Researcher: A phenylalanine sits at the start of an exposed strand on our target, a DUF5615 domain-containing protein from Bacteroidota. The binder is a 70-residue minibinder.

Target: MKILANENFPKASIQWLRERHVDIISVGEHYSGSKDEEVMNLAIQENRTILTFDRDYGELIFKKGYKPLAGVVYFRWNSFTPEAPGQFIHELLTNADVQLTGNFSVIDENFIIRQRKI

Starting design: KKKKKKKKKKKKKMKRRLRRLIKLLRALARLTGKRQVTIIFEDEDGEVTKAIRVYIDDDDDEVVVVEEEQ

Structure prediction before any mutation:
Amino acid sequence: MKILANENFPKASIQWLRERHVDIISVGEHYSGSKDEEVMNLAIQENRTILTFDRDYGELIFKKGYKPLAGVVYFRWNSFTPEAPGQFIHELLTNADVQLTGNFSVIDENFIIRQRKI
Amino acid sequence: KKKKKKKKKKKKKMKRRLRRLIKLLRALARLTGKRQVTIIFEDEDGEVTKAIRVYIDDDDDEVVVVEEEQ
Repeated sequence: MKILANENFPKASIQWLRERHVDIISVGEHYSGSKDEEVMNLAIQENRTILTFDRDYGELIFKKGYKPLAGVVYFRWNSFTPEAPGQFIHELLTNADVQLTGNFSVIDENFIIRQRKI
Repeated sequence: KKKKKKKKKKKKKMKRRLRRLIKLLRALARLTGKRQVTIIFEDEDGEVTKAIRVYIDDDDDEVVVVEEEQ
């Protein structure tokens, strides 16, 4: 599973995932200031699952027709330890039949995960 | 003493997948008080097709897995 972390994804989560051998590219490390459309296009080209705290990705998919078929995960979290998003997503990534691929997944602070097919 | 609140539906592959979510849930319960994780699957029209709920039972602190499909 290949990941693209959007700019605001916590650095501690990225490190936690890399220690567990997750293939992850960080927009904040290499592409700072990229627009959401640019991040989307990169993810599509490289078949990477997007991790983001930015609500705009749903509109790009369902209104503007982008098809990031590797999946998008949108965390609706306001308060968390910097490692928590990485720890949570790792549990989902190691579970092959909880499909991040092909889905727009919204994760809220009550740990309700809504998945909608792209 | 065990209570069943909802029907349980386990497949071999699903059972293995949920083990790590159970560990995360127990850690979160100690730190935050959250005792449940729920996964809701929607089709391309936004209609719910499946839900998986993993929670710690208040009566005996056992983890319960409930899976419902339409």

How do they meet?

Modeller: Every structure and binding outcome here is a prediction, with nothing measured. The binder's first strand pairs with the target strand containing that residue, Phe111, while its helix lies against Phe88, Glu91 and Asp97. In what follows, residues numbered up to 70 are the binder's, and higher numbers are the target's.

Researcher: We begin with R17Y+L28W+Q36L. Arg17 forms a salt bridge with Asp97, Leu28 rests on Phe111, and Gln36 grazes Asn110 and Phe111.

Modeller: Predicted binding is weaker than for the starting design, which stays the running best. No reliable pose emerges. Tyrosine gives up a charge pair, and tryptophan may crowd Phe111.

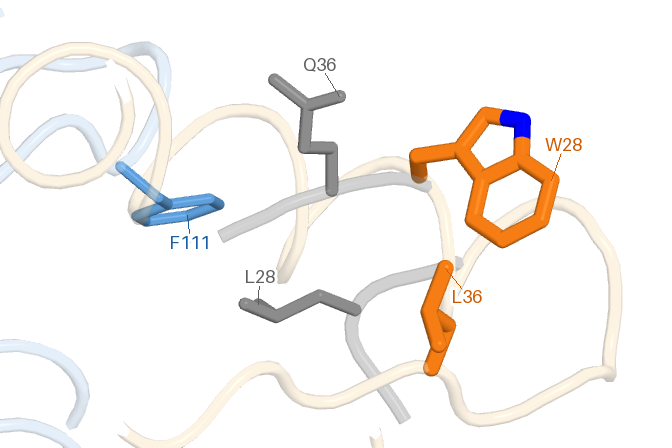
L28W and Q36L near Phe111 on the earlier pose, with old side chains gray, new ones orange and target residues blue. Each close-up shows one of several predicted models, with close polar atoms joined by dashes; a bond that most other predictions lack is treated as absent in the text.

Researcher: What about E44K+D45E in the loop? Glu44 makes a backbone hydrogen bond to Arg116, and Asp45 has no steady partner.

Modeller: The modelled interface improves greatly, making this the running best. Lys44 keeps that bond and adds packing on Lys117, while Glu45 brushes Arg116. The helix contacts rearrange too. Charge hardly explains a lysine beside basic residues, so its long aliphatic stem may be what helps.

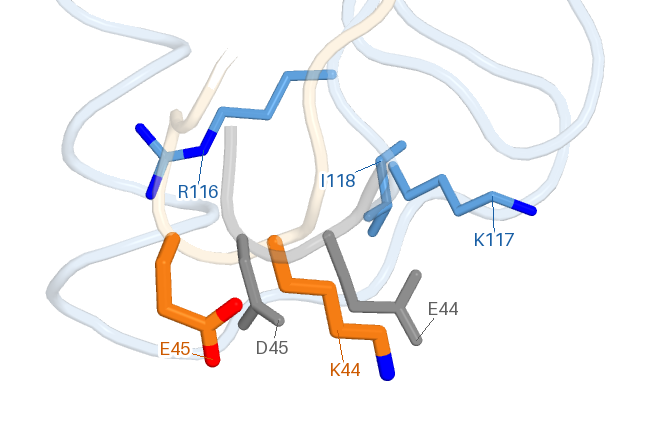
E44K and D45E beside Arg116, Lys117 and Ile118.

Researcher: Next is T38S+I40V. Both strand residues pack on Ile112 and pair with the target's backbone, and Ile40 also touches Arg114.

Modeller: This is predicted to impair binding severely, so we discard it. Ser38 loses the backbone bond to Phe111, and Val40 no longer reaches Ile112. Less hydrophobic cover over the paired strands is a plausible cause.

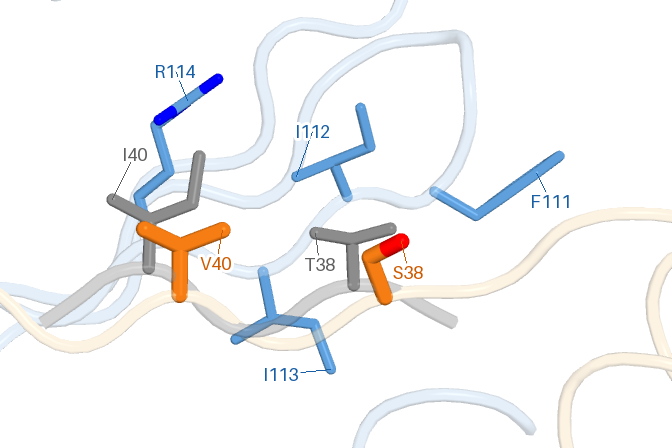
I40V and T38S against the target strand from Phe111 to Arg114.

Researcher: And R20D+V37E+F41L? Arg20 lies along Asn95 and Ala96 and forms a salt bridge with Asp97. Val37 skims Phe111 and Ile113, and Phe41 skims Gln115.

Modeller: Predicted binding is far weaker, and the running best stands. The binder has no dependable placement. Asp20 could repel Asp97, and Glu37 would bring charge toward hydrophobic residues.

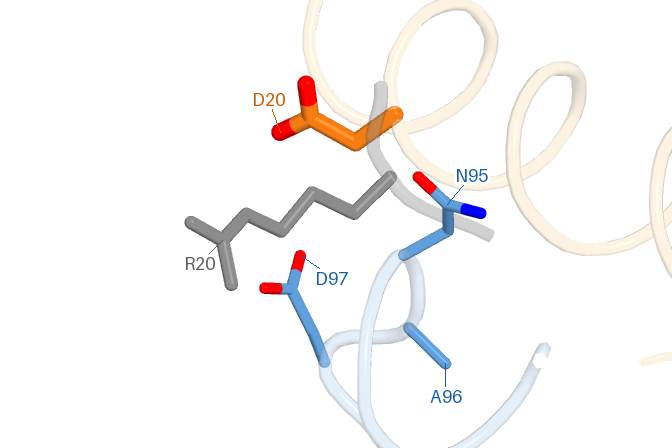
R20D on the earlier pose, near Asn95, Ala96 and Asp97.

Researcher: Take R20N+L21I+T38G. Arg20 pairs with Asp97, Leu21 only brushes Asn95 and Val98, and Thr38 sits on Ile112.

Modeller: These are predicted to stabilize the complex greatly and join the running best. Asn20 hydrogen-bonds to Asp97 and makes a backbone bond with Asn95. Ile21 packs on Asp97 and Val98, and Gly38 keeps the backbone bond to Ile113. The helix seems to settle closer to the target loop, though no mutation can be credited alone.

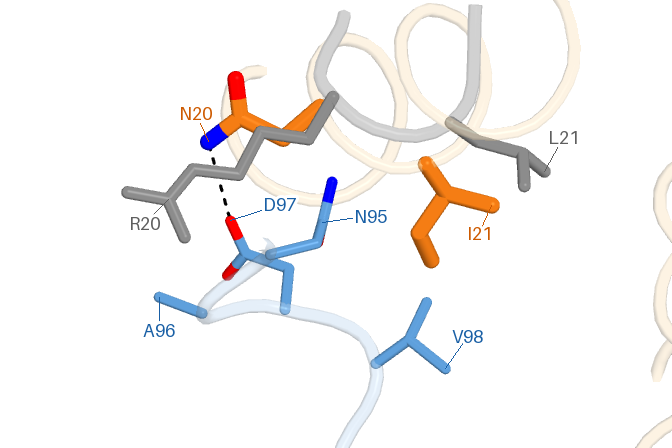
R20N and L21I at the target loop from Asn95 to Val98.

Researcher: How does K34L+I39Q+E42Q fare? Lys34 leans on Phe111, and Ile39 on Val98, Ile113 and Gln115. Glu42 has a salt bridge to Arg114 and backbone bonds to Gln115 and Lys117.

Modeller: The modelled interface deteriorates sharply, and we drop the set. With no credible pose, I can only suspect the polar Gln39 in a hydrophobic spot and the loss of charge facing Arg114.

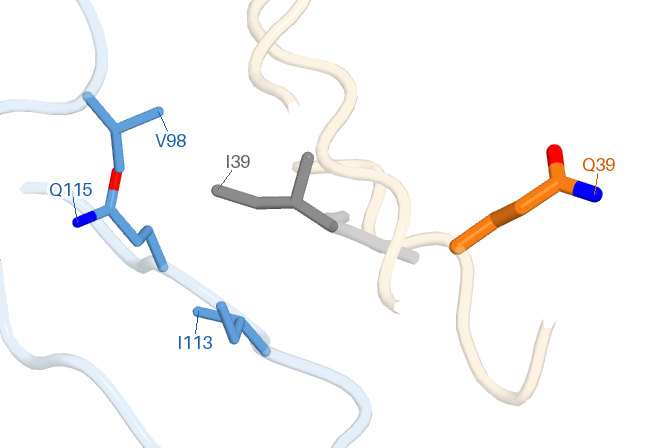
I39Q on the earlier pose, among Val98, Ile113 and Gln115.

Researcher: Consider V37E+E42M. Val37 now grazes Ile112, and Glu42 holds its salt bridge to Arg114.

Modeller: The pair is predicted to destabilize the complex badly and is rejected. No pose is trustworthy. Methionine cannot form the salt bridge, but Glu37 appears in an earlier failure too, so either could be responsible.

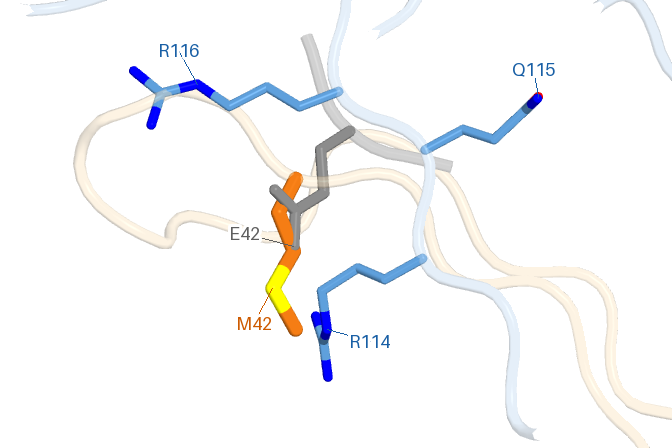
E42M on the earlier pose, beside Arg114, Gln115 and Arg116.

Researcher: Then D43Q+V48A? Asp43 makes only glancing contact with Arg116 and Lys117, as does Val48 with Arg114.

Modeller: Predicted binding becomes much weaker, so neither stays. The placement turns uncertain, which such light contacts do not explain. Perhaps these residues shape the binder's loop.

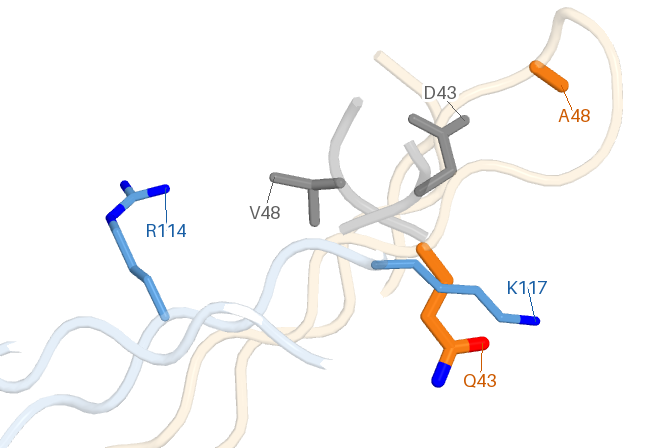
D43Q and V48A near Arg114 and Lys117.

Researcher: What of N20R+E45N? Asn20 bonds to Asn95 and Asp97, while Glu45 brushes Arg116.

Modeller: That is predicted to impair binding, and the running best holds. Arg20 keeps the backbone bond and forms a salt bridge with Asp97, and Asn45 still grazes Arg116. The compact asparagine may fit better at 20, or the acid at 45 may be missed.

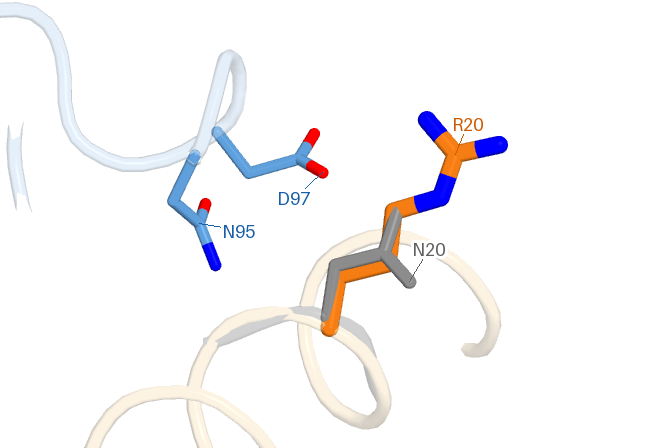
N20R beside Asn95 and Asp97.

Researcher: Now R16P+L24R. Arg16 skims Asp97, and Leu24 nestles among Glu91, Leu92, Asn95 and Val98.

Modeller: The modelled interface deteriorates greatly, so both are discarded. Arg24 gains a salt bridge to Glu91 but leaves Leu92 and Val98, suggesting that hydrophobic filling matters more here. Pro16 has no steady contact and may distort the helix.

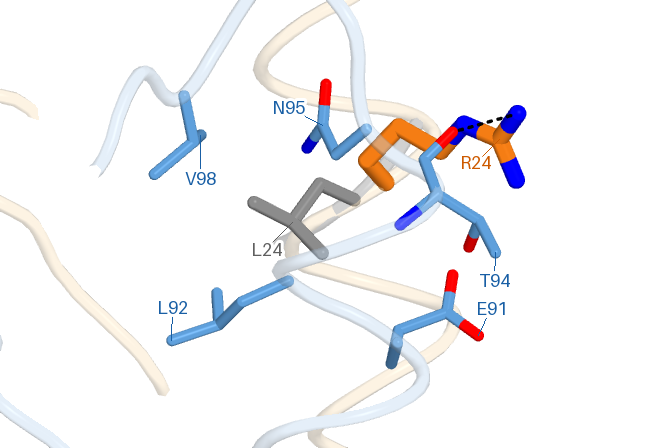
L24R among Glu91, Leu92, Thr94, Asn95 and Val98.

Researcher: And N20T+L28Q+I40V? Asn20 bonds to the target loop, Leu28 now rests on Phe88 and Glu91, and Ile40 covers Ile112 and Arg114.

Modeller: Predicted binding is far weaker, and we keep the running best. No convincing pose remains. Losing the amide at 20 and hydrophobic surface at 28 and 40 could loosen helix and strand together.

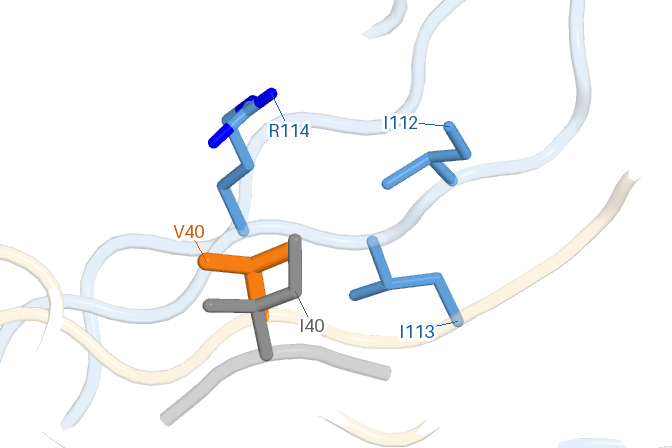
I40V beside Ile112, Ile113 and Arg114.

Researcher: What happens with L24N+I39V? Leu24 touches Leu92 and Val98, and Ile39 touches Val98 and Ile113.

Modeller: They are predicted to destabilize the complex severely and are not kept. The binder finds no clear position. Both original side chains converge on Val98, so making one polar and shortening the other probably undermines a shared hydrophobic core.

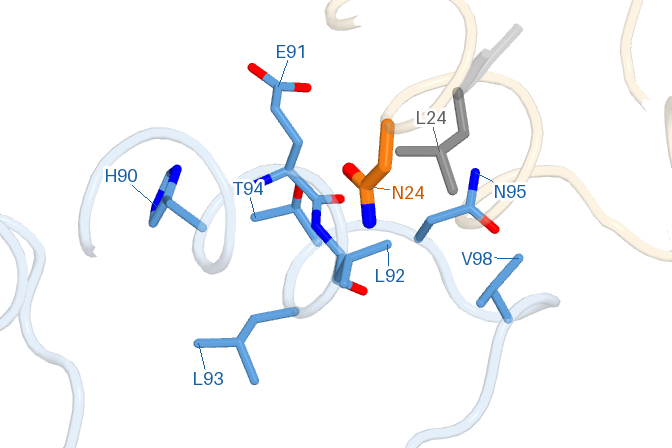
L24N on the earlier pose, near His90 through Asn95 and Val98.

Researcher: Next comes K10P+I22V+R53W. None of the old residues steadily touches the target.

Modeller: The set is predicted to improve binding and becomes the running best. Trp53, on the binder's second strand, packs on Ile112, perhaps supplying cover that Gly38 cannot. Pro10 and Val22 stay off the interface, though indirect effects are possible.

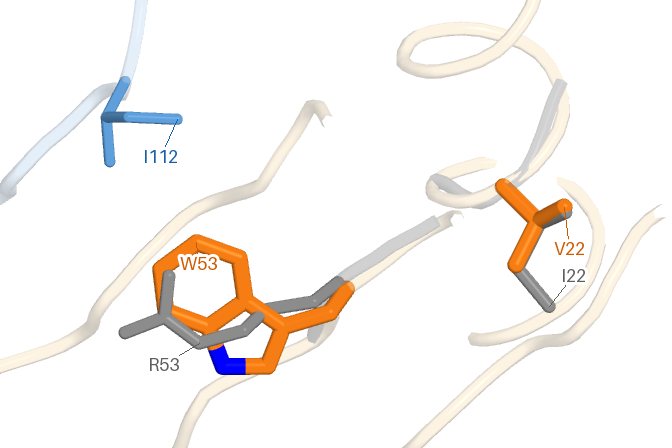
R53W and I22V, with the target's Ile112.

Researcher: How about K15P+V37M? Lys15 has no lasting target contact, and Val37 grazes Ile112.

Modeller: Predicted binding is essentially unchanged, so the running best remains. Met37 packs on Phe111, and Pro15 stays clear of the target. Position 37 appears to tolerate a longer nonpolar side chain.

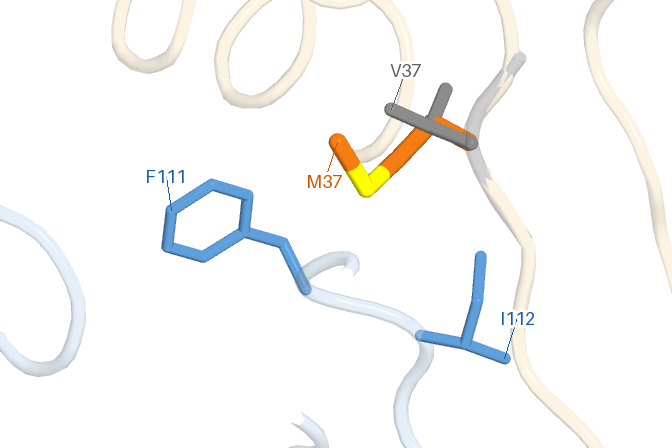
V37M near Phe111 and Ile112.

Researcher: Then R16G+G46E. Arg16 lightly touches Asp97, and Gly46 lightly touches Arg116.

Modeller: The modelled interface deteriorates, and we leave these out. Neither new residue holds a contact. Asp43 gains a salt bridge to Lys117, but Glu42 and Lys44 lose their backbone bonds to Lys117 and Arg116. Glycine's flexibility at 46 may let the loop follow the target strand.

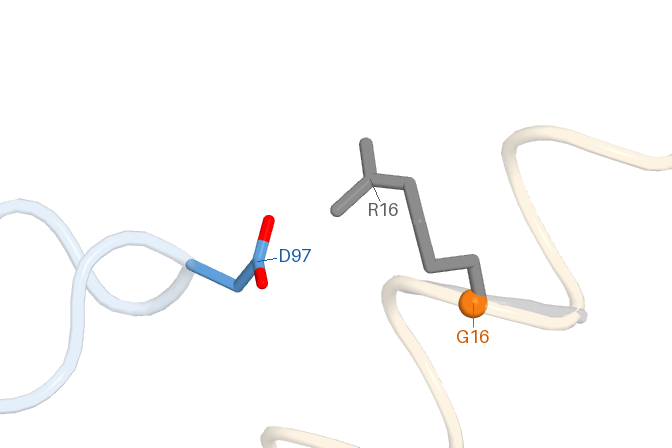
R16G near Asp97.

Researcher: What about N20R+G38A+K44E? Asn20 bonds to Asp97, Gly38 pairs with Ile113, and Lys44 packs on Lys117 and Ile118.

Modeller: Predicted binding is weaker, so the running best stays. Arg20 again forms its salt bridge. Ala38 touches Ile112 while Trp53 loses it, hinting that they compete for space, and Glu44 no longer reaches Ile118.

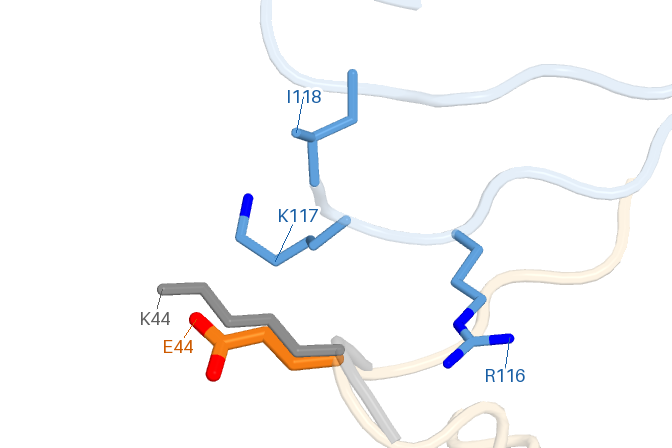
K44E beside Arg116, Lys117 and Ile118.

Researcher: And I21R+E42D? Ile21 packs on Asp97 and Val98. Glu42 pairs with Arg114 and bonds to the backbone of Gln115 and Lys117.

Modeller: This is predicted to impair binding and is not adopted. Arg21 bonds to Asp97's backbone but abandons Val98. Asp42 keeps the salt bridge yet loses the Lys117 bond, so reach may matter as well as charge.

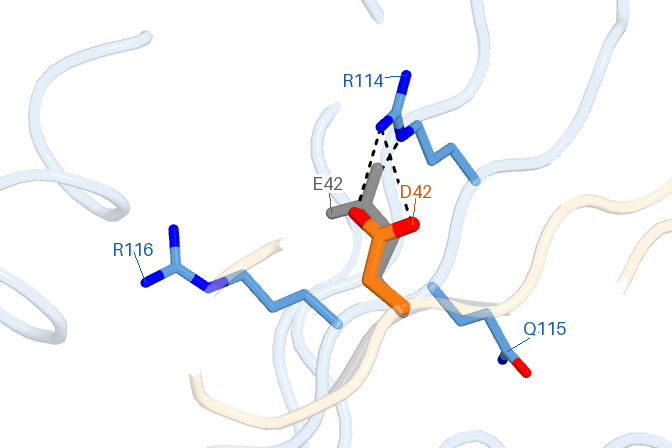
E42D beside Arg114, Gln115 and Arg116.

Researcher: Which design is best overall?

Modeller: It carries K10P+R20N+L21I+I22V+T38G+E44K+D45E+R53W, with a confidently modelled interface and far stronger predicted binding than the start.

Final design: KKKKKKKKKPKKKMKRRLRNIVKLLRALARLTGKRQVGIIFEDKEGEVTKAIWVYIDDDDDEVVVVEEEQ

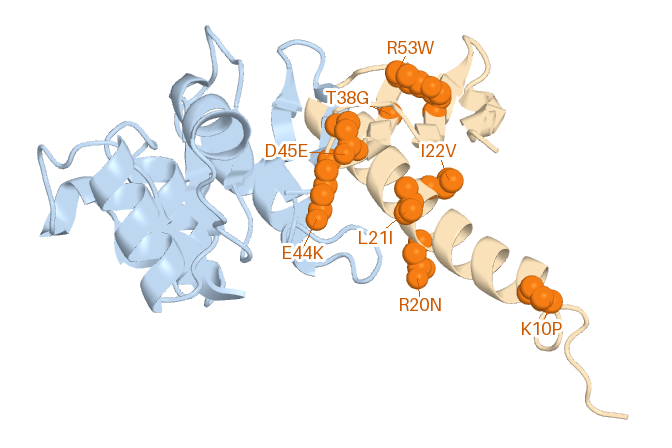
The whole final complex, with the target pale blue, the binder pale orange and side chains that differ from the start as orange spheres.

Researcher: So what does this target want?

Modeller: The predictions favor a binder strand paired with the target from Ile113 to Lys117, alongside a hydrophobic core. Ile21, Leu24 and Ile39 surround Val98, Leu28 rests on Phe88, and Ile40 and Trp53 cover Ile112, with Gly38 apparently leaving room. At the edges they favor Asn20 against Asp97, Glu42 against Arg114, Lys44 along Lys117 and Ile118, and an undisturbed loop at Asp43 and Gly46.

They disfavor polar or shorter side chains in the core, an acid at 20 or 37, and trading hydrophobic packing for a salt bridge. Because the mutations always come in groups, each single-position preference remains an inference.